# Mutations at the interface between a nanobody and a HEPN domain-containing protein

The nanobody covered a surface of its target, a HEPN domain-containing protein, formed by a short loop, the start of the following helix and one face of a long helix near the C-terminus. All complex structures and effects on binding were computed, not measured. Numbering is sequential along each chain.

Target sequence: MKAIDDLSEKAQRFLATATKAIEIGDYDSCASRCYYAMFFMAEAALLTKGLTASSHKGVLSLFSQHFVRAGIFPRSMGRLLNDAYDKRVIGDYGIGLMLDPNEVQQLLIDAQAFVQSVSAYLEQWKQNQETNSAN

Starting nanobody: QLQLQESGPGLVKPSETLSLTCTVSGGSVSSPFYHWGWIRQPPGKGLEWIGHILGLGFSDYNPSLENRVTISVDTSKNQFSLKLSSVTAADTAVYYCARGSFFGPRGDHRGQGTLVTVSS

Initially, nanobody Phe58 in CDR2 lay between the two helices, and nanobody Asp60 and Glu66 formed salt bridges with target Arg75. CDR1 and CDR3 met the loop and the long helix. Each variant was made from the baseline, the best design at that point, and compared with it.

1. Gly57→Arg was expected to enhance affinity. The CDR2 glycine had made no stable contact, whereas arginine reached target Asp110 on the long helix and formed a salt bridge. Nearby, nanobody Leu54 gained contacts with target Phe73 and Ser117, while nanobody Leu56 lost its packing and Ser59 lost a backbone hydrogen bond. The new charge pair probably outweighed these losses, and the variant became the baseline.

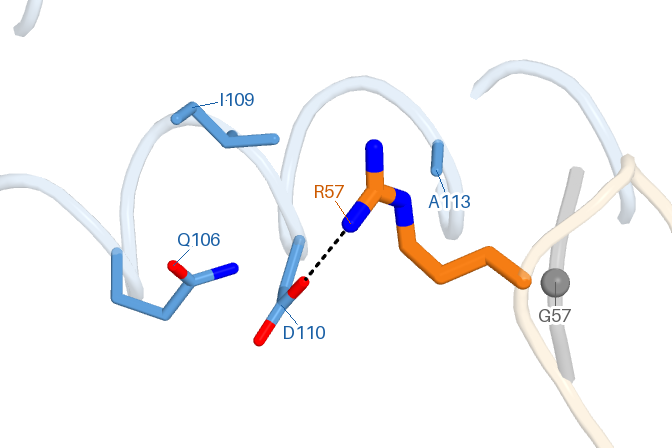
Gly57→Arg, with the old residue in gray, the new side chain in orange and target Gln106, Ile109, Asp110 and Ala113 in blue. Each close-up shows one of several predicted models, with close polar atoms joined by dashes; the text counts only contacts that most of the models share.

2. His35→Phe + Ser59→Ala + Gly104→Asn was predicted to boost binding. In CDR1, a hydrogen bond to the backbone of target Ile72 gave way to packing against target Pro74, a suitable partner for an aromatic ring. Nanobody Ala59 kept a backbone hydrogen bond to target Ser76, and CDR3 position 104 still made no stable contact. No mutation could be credited alone, and all three were carried forward.

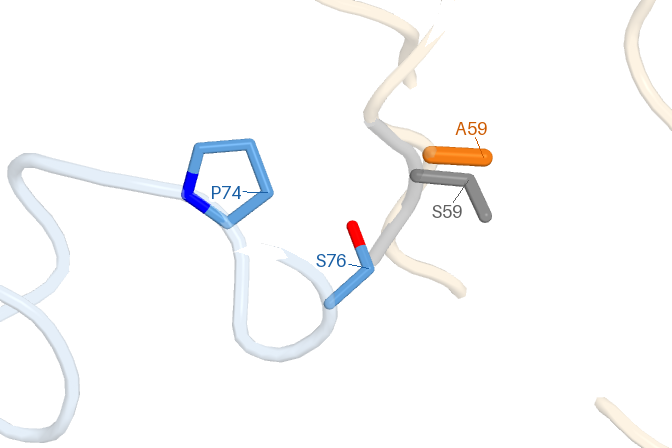
Ser59→Ala beside target Pro74 and Ser76.

3. Phe33→Asn + Gly55→Asn + Leu56→Ala + Gly100→Ser was expected to enhance affinity. CDR1 position 33 exchanged packing against target Ala120, Glu123 and Gln124 for hydrogen bonds to Gln124. In CDR2, where glycine had only grazed target Ser117, Asn55 hydrogen-bonded to target Gln116, Ser117 and the Ala113 backbone. Nanobody positions 56 and 100 had no lasting contacts before or after. The small amides plausibly suited the helix's exposed polar groups, although their contributions were not isolated. All four mutations entered the baseline.

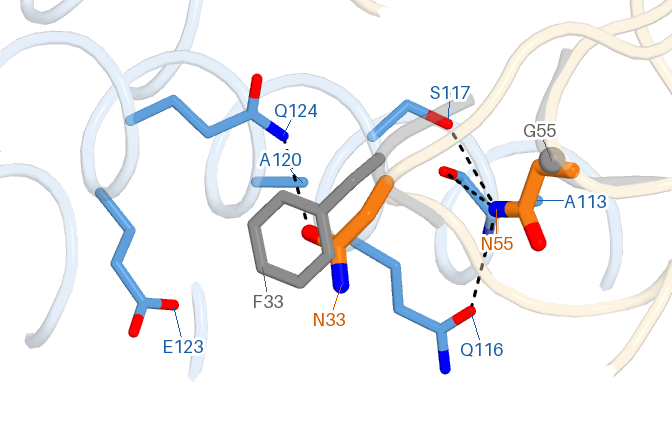
Phe33→Asn + Gly55→Asn with target Ala113, Gln116, Ser117 and Gln124.

4. Leu54→Ile + Arg57→Lys + Phe102→Arg was predicted to diminish binding sharply. Nanobody Lys57 preserved the salt bridge, but Ile54 no longer reached target Ser117. In CDR3, Arg102 hydrogen-bonded to the target Ile72 backbone and lost contact with target Ala120. The salt bridge from nanobody Glu66 also disappeared. Placing a charge against the rings of target Phe73 and Tyr121 may have been costly. The baseline was retained.

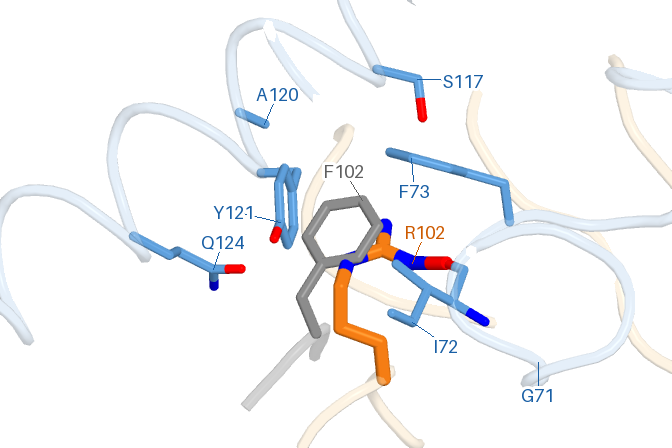
Phe102→Arg among target Ile72, Phe73, Ala120 and Tyr121.

5. Pro32→Gln + Arg57→Pro + Phe102→Tyr was expected to reduce affinity greatly and was not kept. Nanobody Gln32 hydrogen-bonded to target Gln116 but left target Ala120, while Tyr102 kept the CDR3 ring's packing and added a hydrogen bond to the target Ser117 backbone. In CDR2, however, proline removed the salt bridge to target Asp110, and Asn55 lost its bonds to target Gln116 and Ser117. These losses may have outweighed the additions.

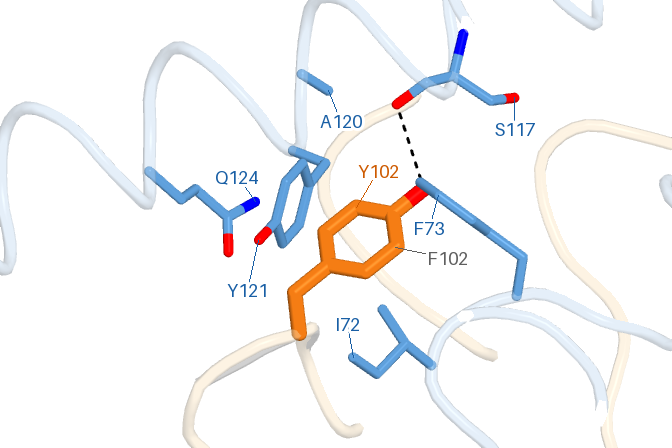
Phe102→Tyr with target Phe73, Ser117, Ala120 and Tyr121.

6. Together, Leu54→Ile + Asn55→Asp + Arg57→Ile + Phe103→Leu were predicted to diminish binding severely, and the baseline stood. The complex could not be modelled reliably, so no new contacts could be assigned. Removing the arginine and adding an aspartate made CDR2 more negative, possibly a poor match for target Asp110. Leucine also offered less surface than the CDR3 ring that had rested against target Tyr121 and Trp125.

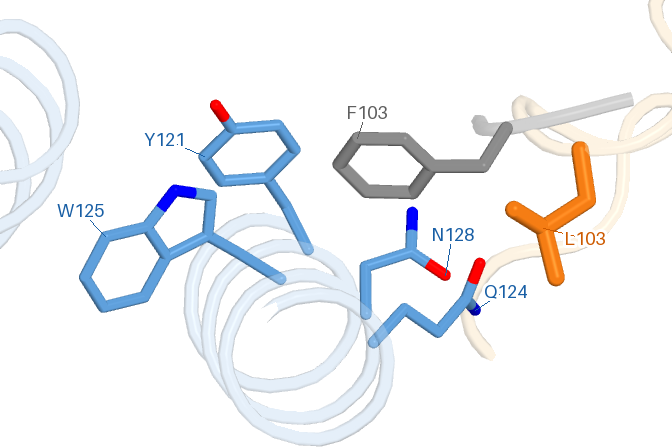
Phe103→Leu near target Tyr121 and Trp125, with the variant superimposed on the baseline pose.

7. Arg57→Leu + Ala59→Ile + Phe102→Ser was expected to reduce affinity markedly. Nanobody Leu57 only brushed target Asp110 and could not pair with its charge, while Ile59 made a backbone hydrogen bond to target Ser76. In CDR3, Ser102 bonded to the target Ile72 backbone but gave up target Phe73 and Ala120. Nanobody Asn33 also lost its hydrogen bonds. The new polar contacts apparently did not compensate, and the variant was dropped.

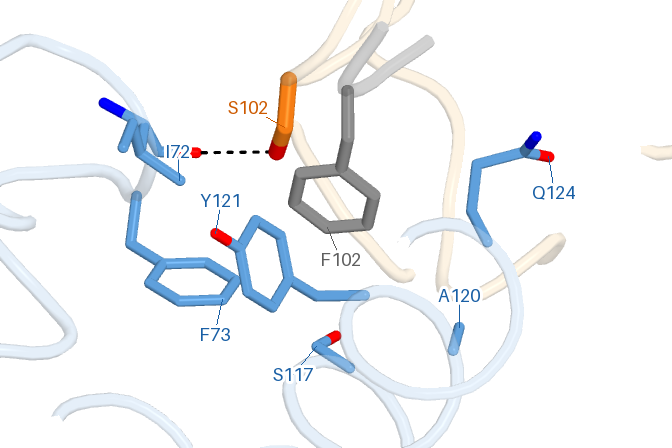
Phe102→Ser beside target Ile72, Phe73, Ala120 and Tyr121.

8. Phe35→His + Asn55→Gly + Arg57→Gly + Ala59→Thr, which restored three starting residues, was predicted to diminish binding substantially. None of the restored residues held a stable contact, so their predecessors' packing against target Pro74, hydrogen bonds to the long helix and salt bridge to target Asp110 all vanished. Nanobody Thr59, like alanine, stayed marginal. This supported the combined value of the lost interactions, and the baseline was unchanged.

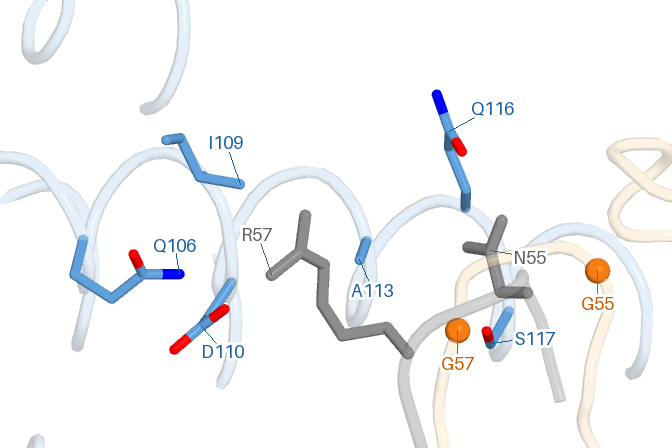
Asn55→Gly + Arg57→Gly opposite target Asp110, Ala113, Gln116 and Ser117.

9. Asn55→Tyr + Arg57→Val + Phe103→Thr was expected to reduce affinity steeply and was set aside. Both new CDR2 side chains lay against target Ala113, and tyrosine also met target Gln116, but the former hydrogen bonds and salt bridge were gone. The short CDR3 threonine no longer reached target Tyr121 or Trp125. Losses of both polar pairing and aromatic packing probably contributed.

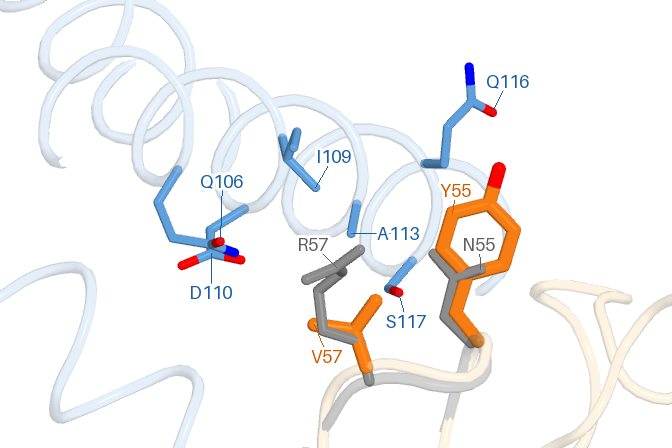
Asn55→Tyr + Arg57→Val with target Asp110, Ala113, Gln116 and Ser117.

10. Asp60→Gln + Ser101→His + Phe103→Lys was predicted to diminish binding greatly. No dependable placement of the nanobody emerged, leaving only the old contacts as a guide. Neutral glutamine could not replace the salt bridge to target Arg75, and lysine introduced a charge where a ring had met target Tyr121 and Trp125. Nanobody Ser101 had been peripheral. None of the mutations was kept.

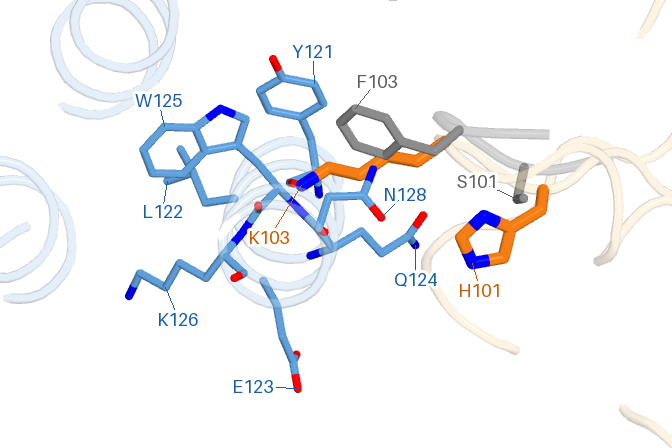
Ser101→His + Phe103→Lys near target Tyr121, Gln124 and Trp125, with the variant overlaid on the baseline pose.

11. Leu54→Tyr + Asp60→Ile + Phe102→Glu was expected to reduce affinity. The nanobody moved to another surface, where its Tyr54 hydrogen-bonded to target Lys10, its Ile60 met target Tyr85 and Arg88, and its Glu102 paired with target Arg13. Removing the salt bridge to target Arg75 and the ring beside target Phe73 may have disfavored the original site. The baseline remained in place.

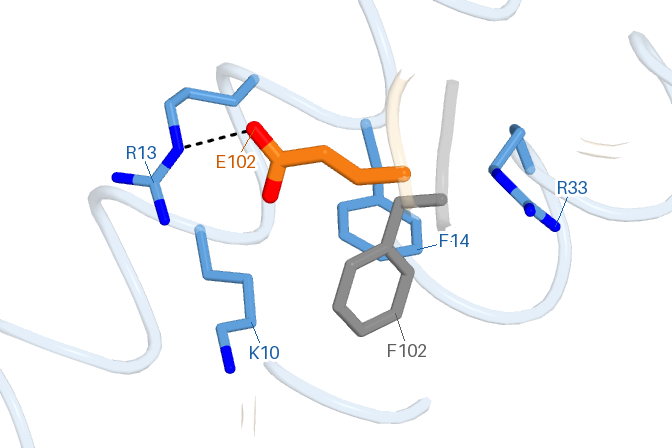
Phe102→Glu with target Lys10, Arg13, Phe14 and Arg33, the baseline nanobody overlaid on the new pose.

12. The combination Phe35→Leu + Phe58→Val + Ser101→Ile + Phe103→Asp was predicted to diminish binding strongly and was discarded. The nanobody again adopted a different pose, with its Val58 against target Ser55 and His56 and its Asp103 paired with target Arg33. The other two new residues made little or no contact. Losing three aromatic rings at once probably removed much of the hydrophobic fit to the original site.

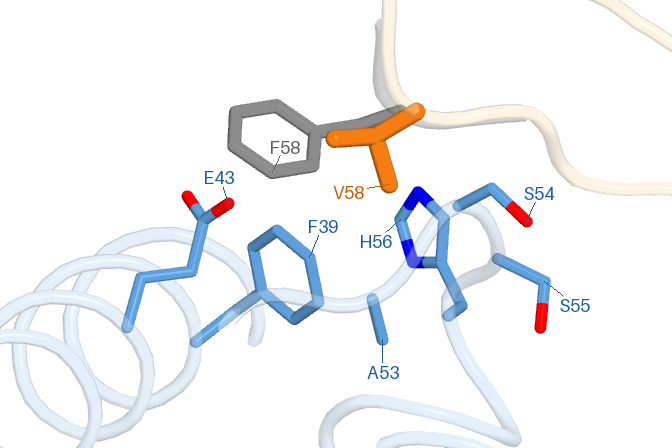
Phe58→Val near target Phe39, Ser55 and His56, the baseline nanobody superimposed on the new pose.

13. Asn55→Phe + Phe58→Met + Phe103→Met was expected to reduce affinity severely, leaving the baseline unchanged. The model was too uncertain to define new contacts. Nanobody Phe58 had nestled among target Pro74, Met77, Leu80, Ala113 and Phe114, and flexible methionine may have been a poor substitute for a flat ring there or in CDR3. Loss of the side-chain hydrogen bonds of nanobody Asn55 was an equally possible cause.

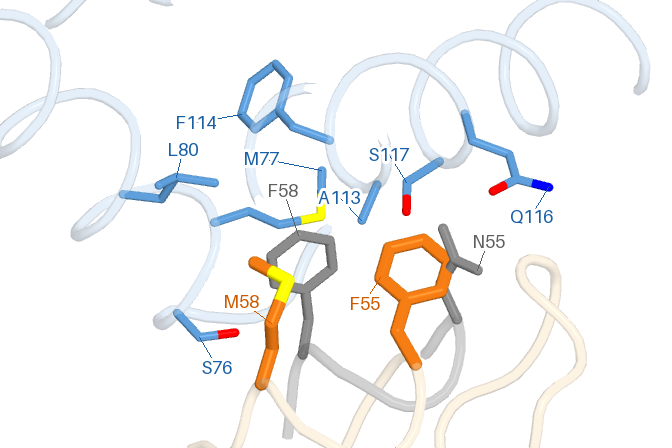
Asn55→Phe + Phe58→Met with target Met77, Leu80, Phe114, Gln116 and Ser117.

14. Pro32→Met + Tyr61→Trp + Phe102→Val was predicted to diminish binding sharply and was not carried forward. Without a trustworthy pose, the cause remained unresolved. Nanobody Pro32 had rested on target Gln116 and Ala120, and Tyr61 in CDR2 had made a backbone hydrogen bond to target Arg75. Larger residues might have disturbed either loop, while valine was perhaps too short to span target Phe73, Ala120 and Tyr121.

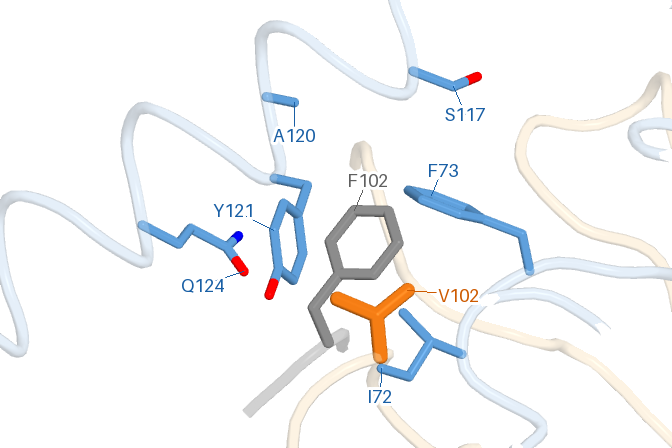
Phe102→Val among target Ile72, Phe73, Ala120 and Tyr121.

15. On its own, Phe103→Tyr was expected to reduce affinity greatly. The CDR3 ring still met target Gln124, Trp125 and Asn128 but lost target Tyr121, and nanobody Asn33 lost a hydrogen bond to target Gln124. The added hydroxyl may have displaced the ring, although these modest contact changes did not fully explain so large an effect. Phenylalanine was retained.

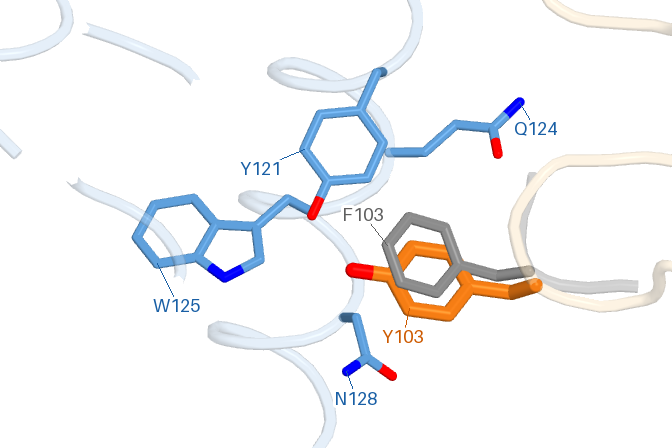
Phe103→Tyr beside target Tyr121, Gln124, Trp125 and Asn128.

The best design overall was variant 3, which was predicted to bind far better than the starting nanobody. It carried Phe33→Asn + His35→Phe + Gly55→Asn + Leu56→Ala + Gly57→Arg + Ser59→Ala + Gly100→Ser + Gly104→Asn.

Final nanobody: QLQLQESGPGLVKPSETLSLTCTVSGGSVSSPNYFWGWIRQPPGKGLEWIGHILNARFADYNPSLENRVTISVDTSKNQFSLKLSSVTAADTAVYYCARSSFFNPRGDHRGQGTLVTVSS

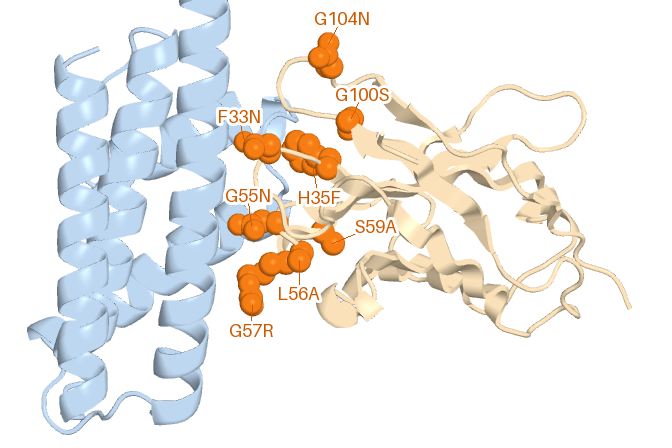
The final complex, with the target in pale blue, the nanobody in pale orange and side chains that differ from the start as orange spheres.

Against this target, the predictions favored a binder with aromatic anchors flanked by matched polar groups. Nanobody Phe58 filled the hydrophobic patch around target Met77, Leu80 and Phe114, and nanobody Phe35 and Leu54 covered target Pro74. In CDR3, Phe102 met target Phe73, Ala120 and Tyr121, and Phe103 met target Tyr121 and Trp125. The favored polar partners were nanobody Arg57 for target Asp110, nanobody Asp60 and Glu66 for target Arg75, and small amides at nanobody positions 33 and 55 for target Gln124, Gln116 and Ser117.

Only nanobody Arg57 and Phe103 were supported by single mutations; the other preferences were inferred from contacts and combined changes. Within that limit, the predictions argued against shrinking or charging the aromatic anchors, adding a hydroxyl to nanobody Phe103, or trading the polar contacts of CDR2 for hydrophobic bulk. They favored keeping the phenylalanine anchors intact while pairing the exposed polar groups of the target's long helix.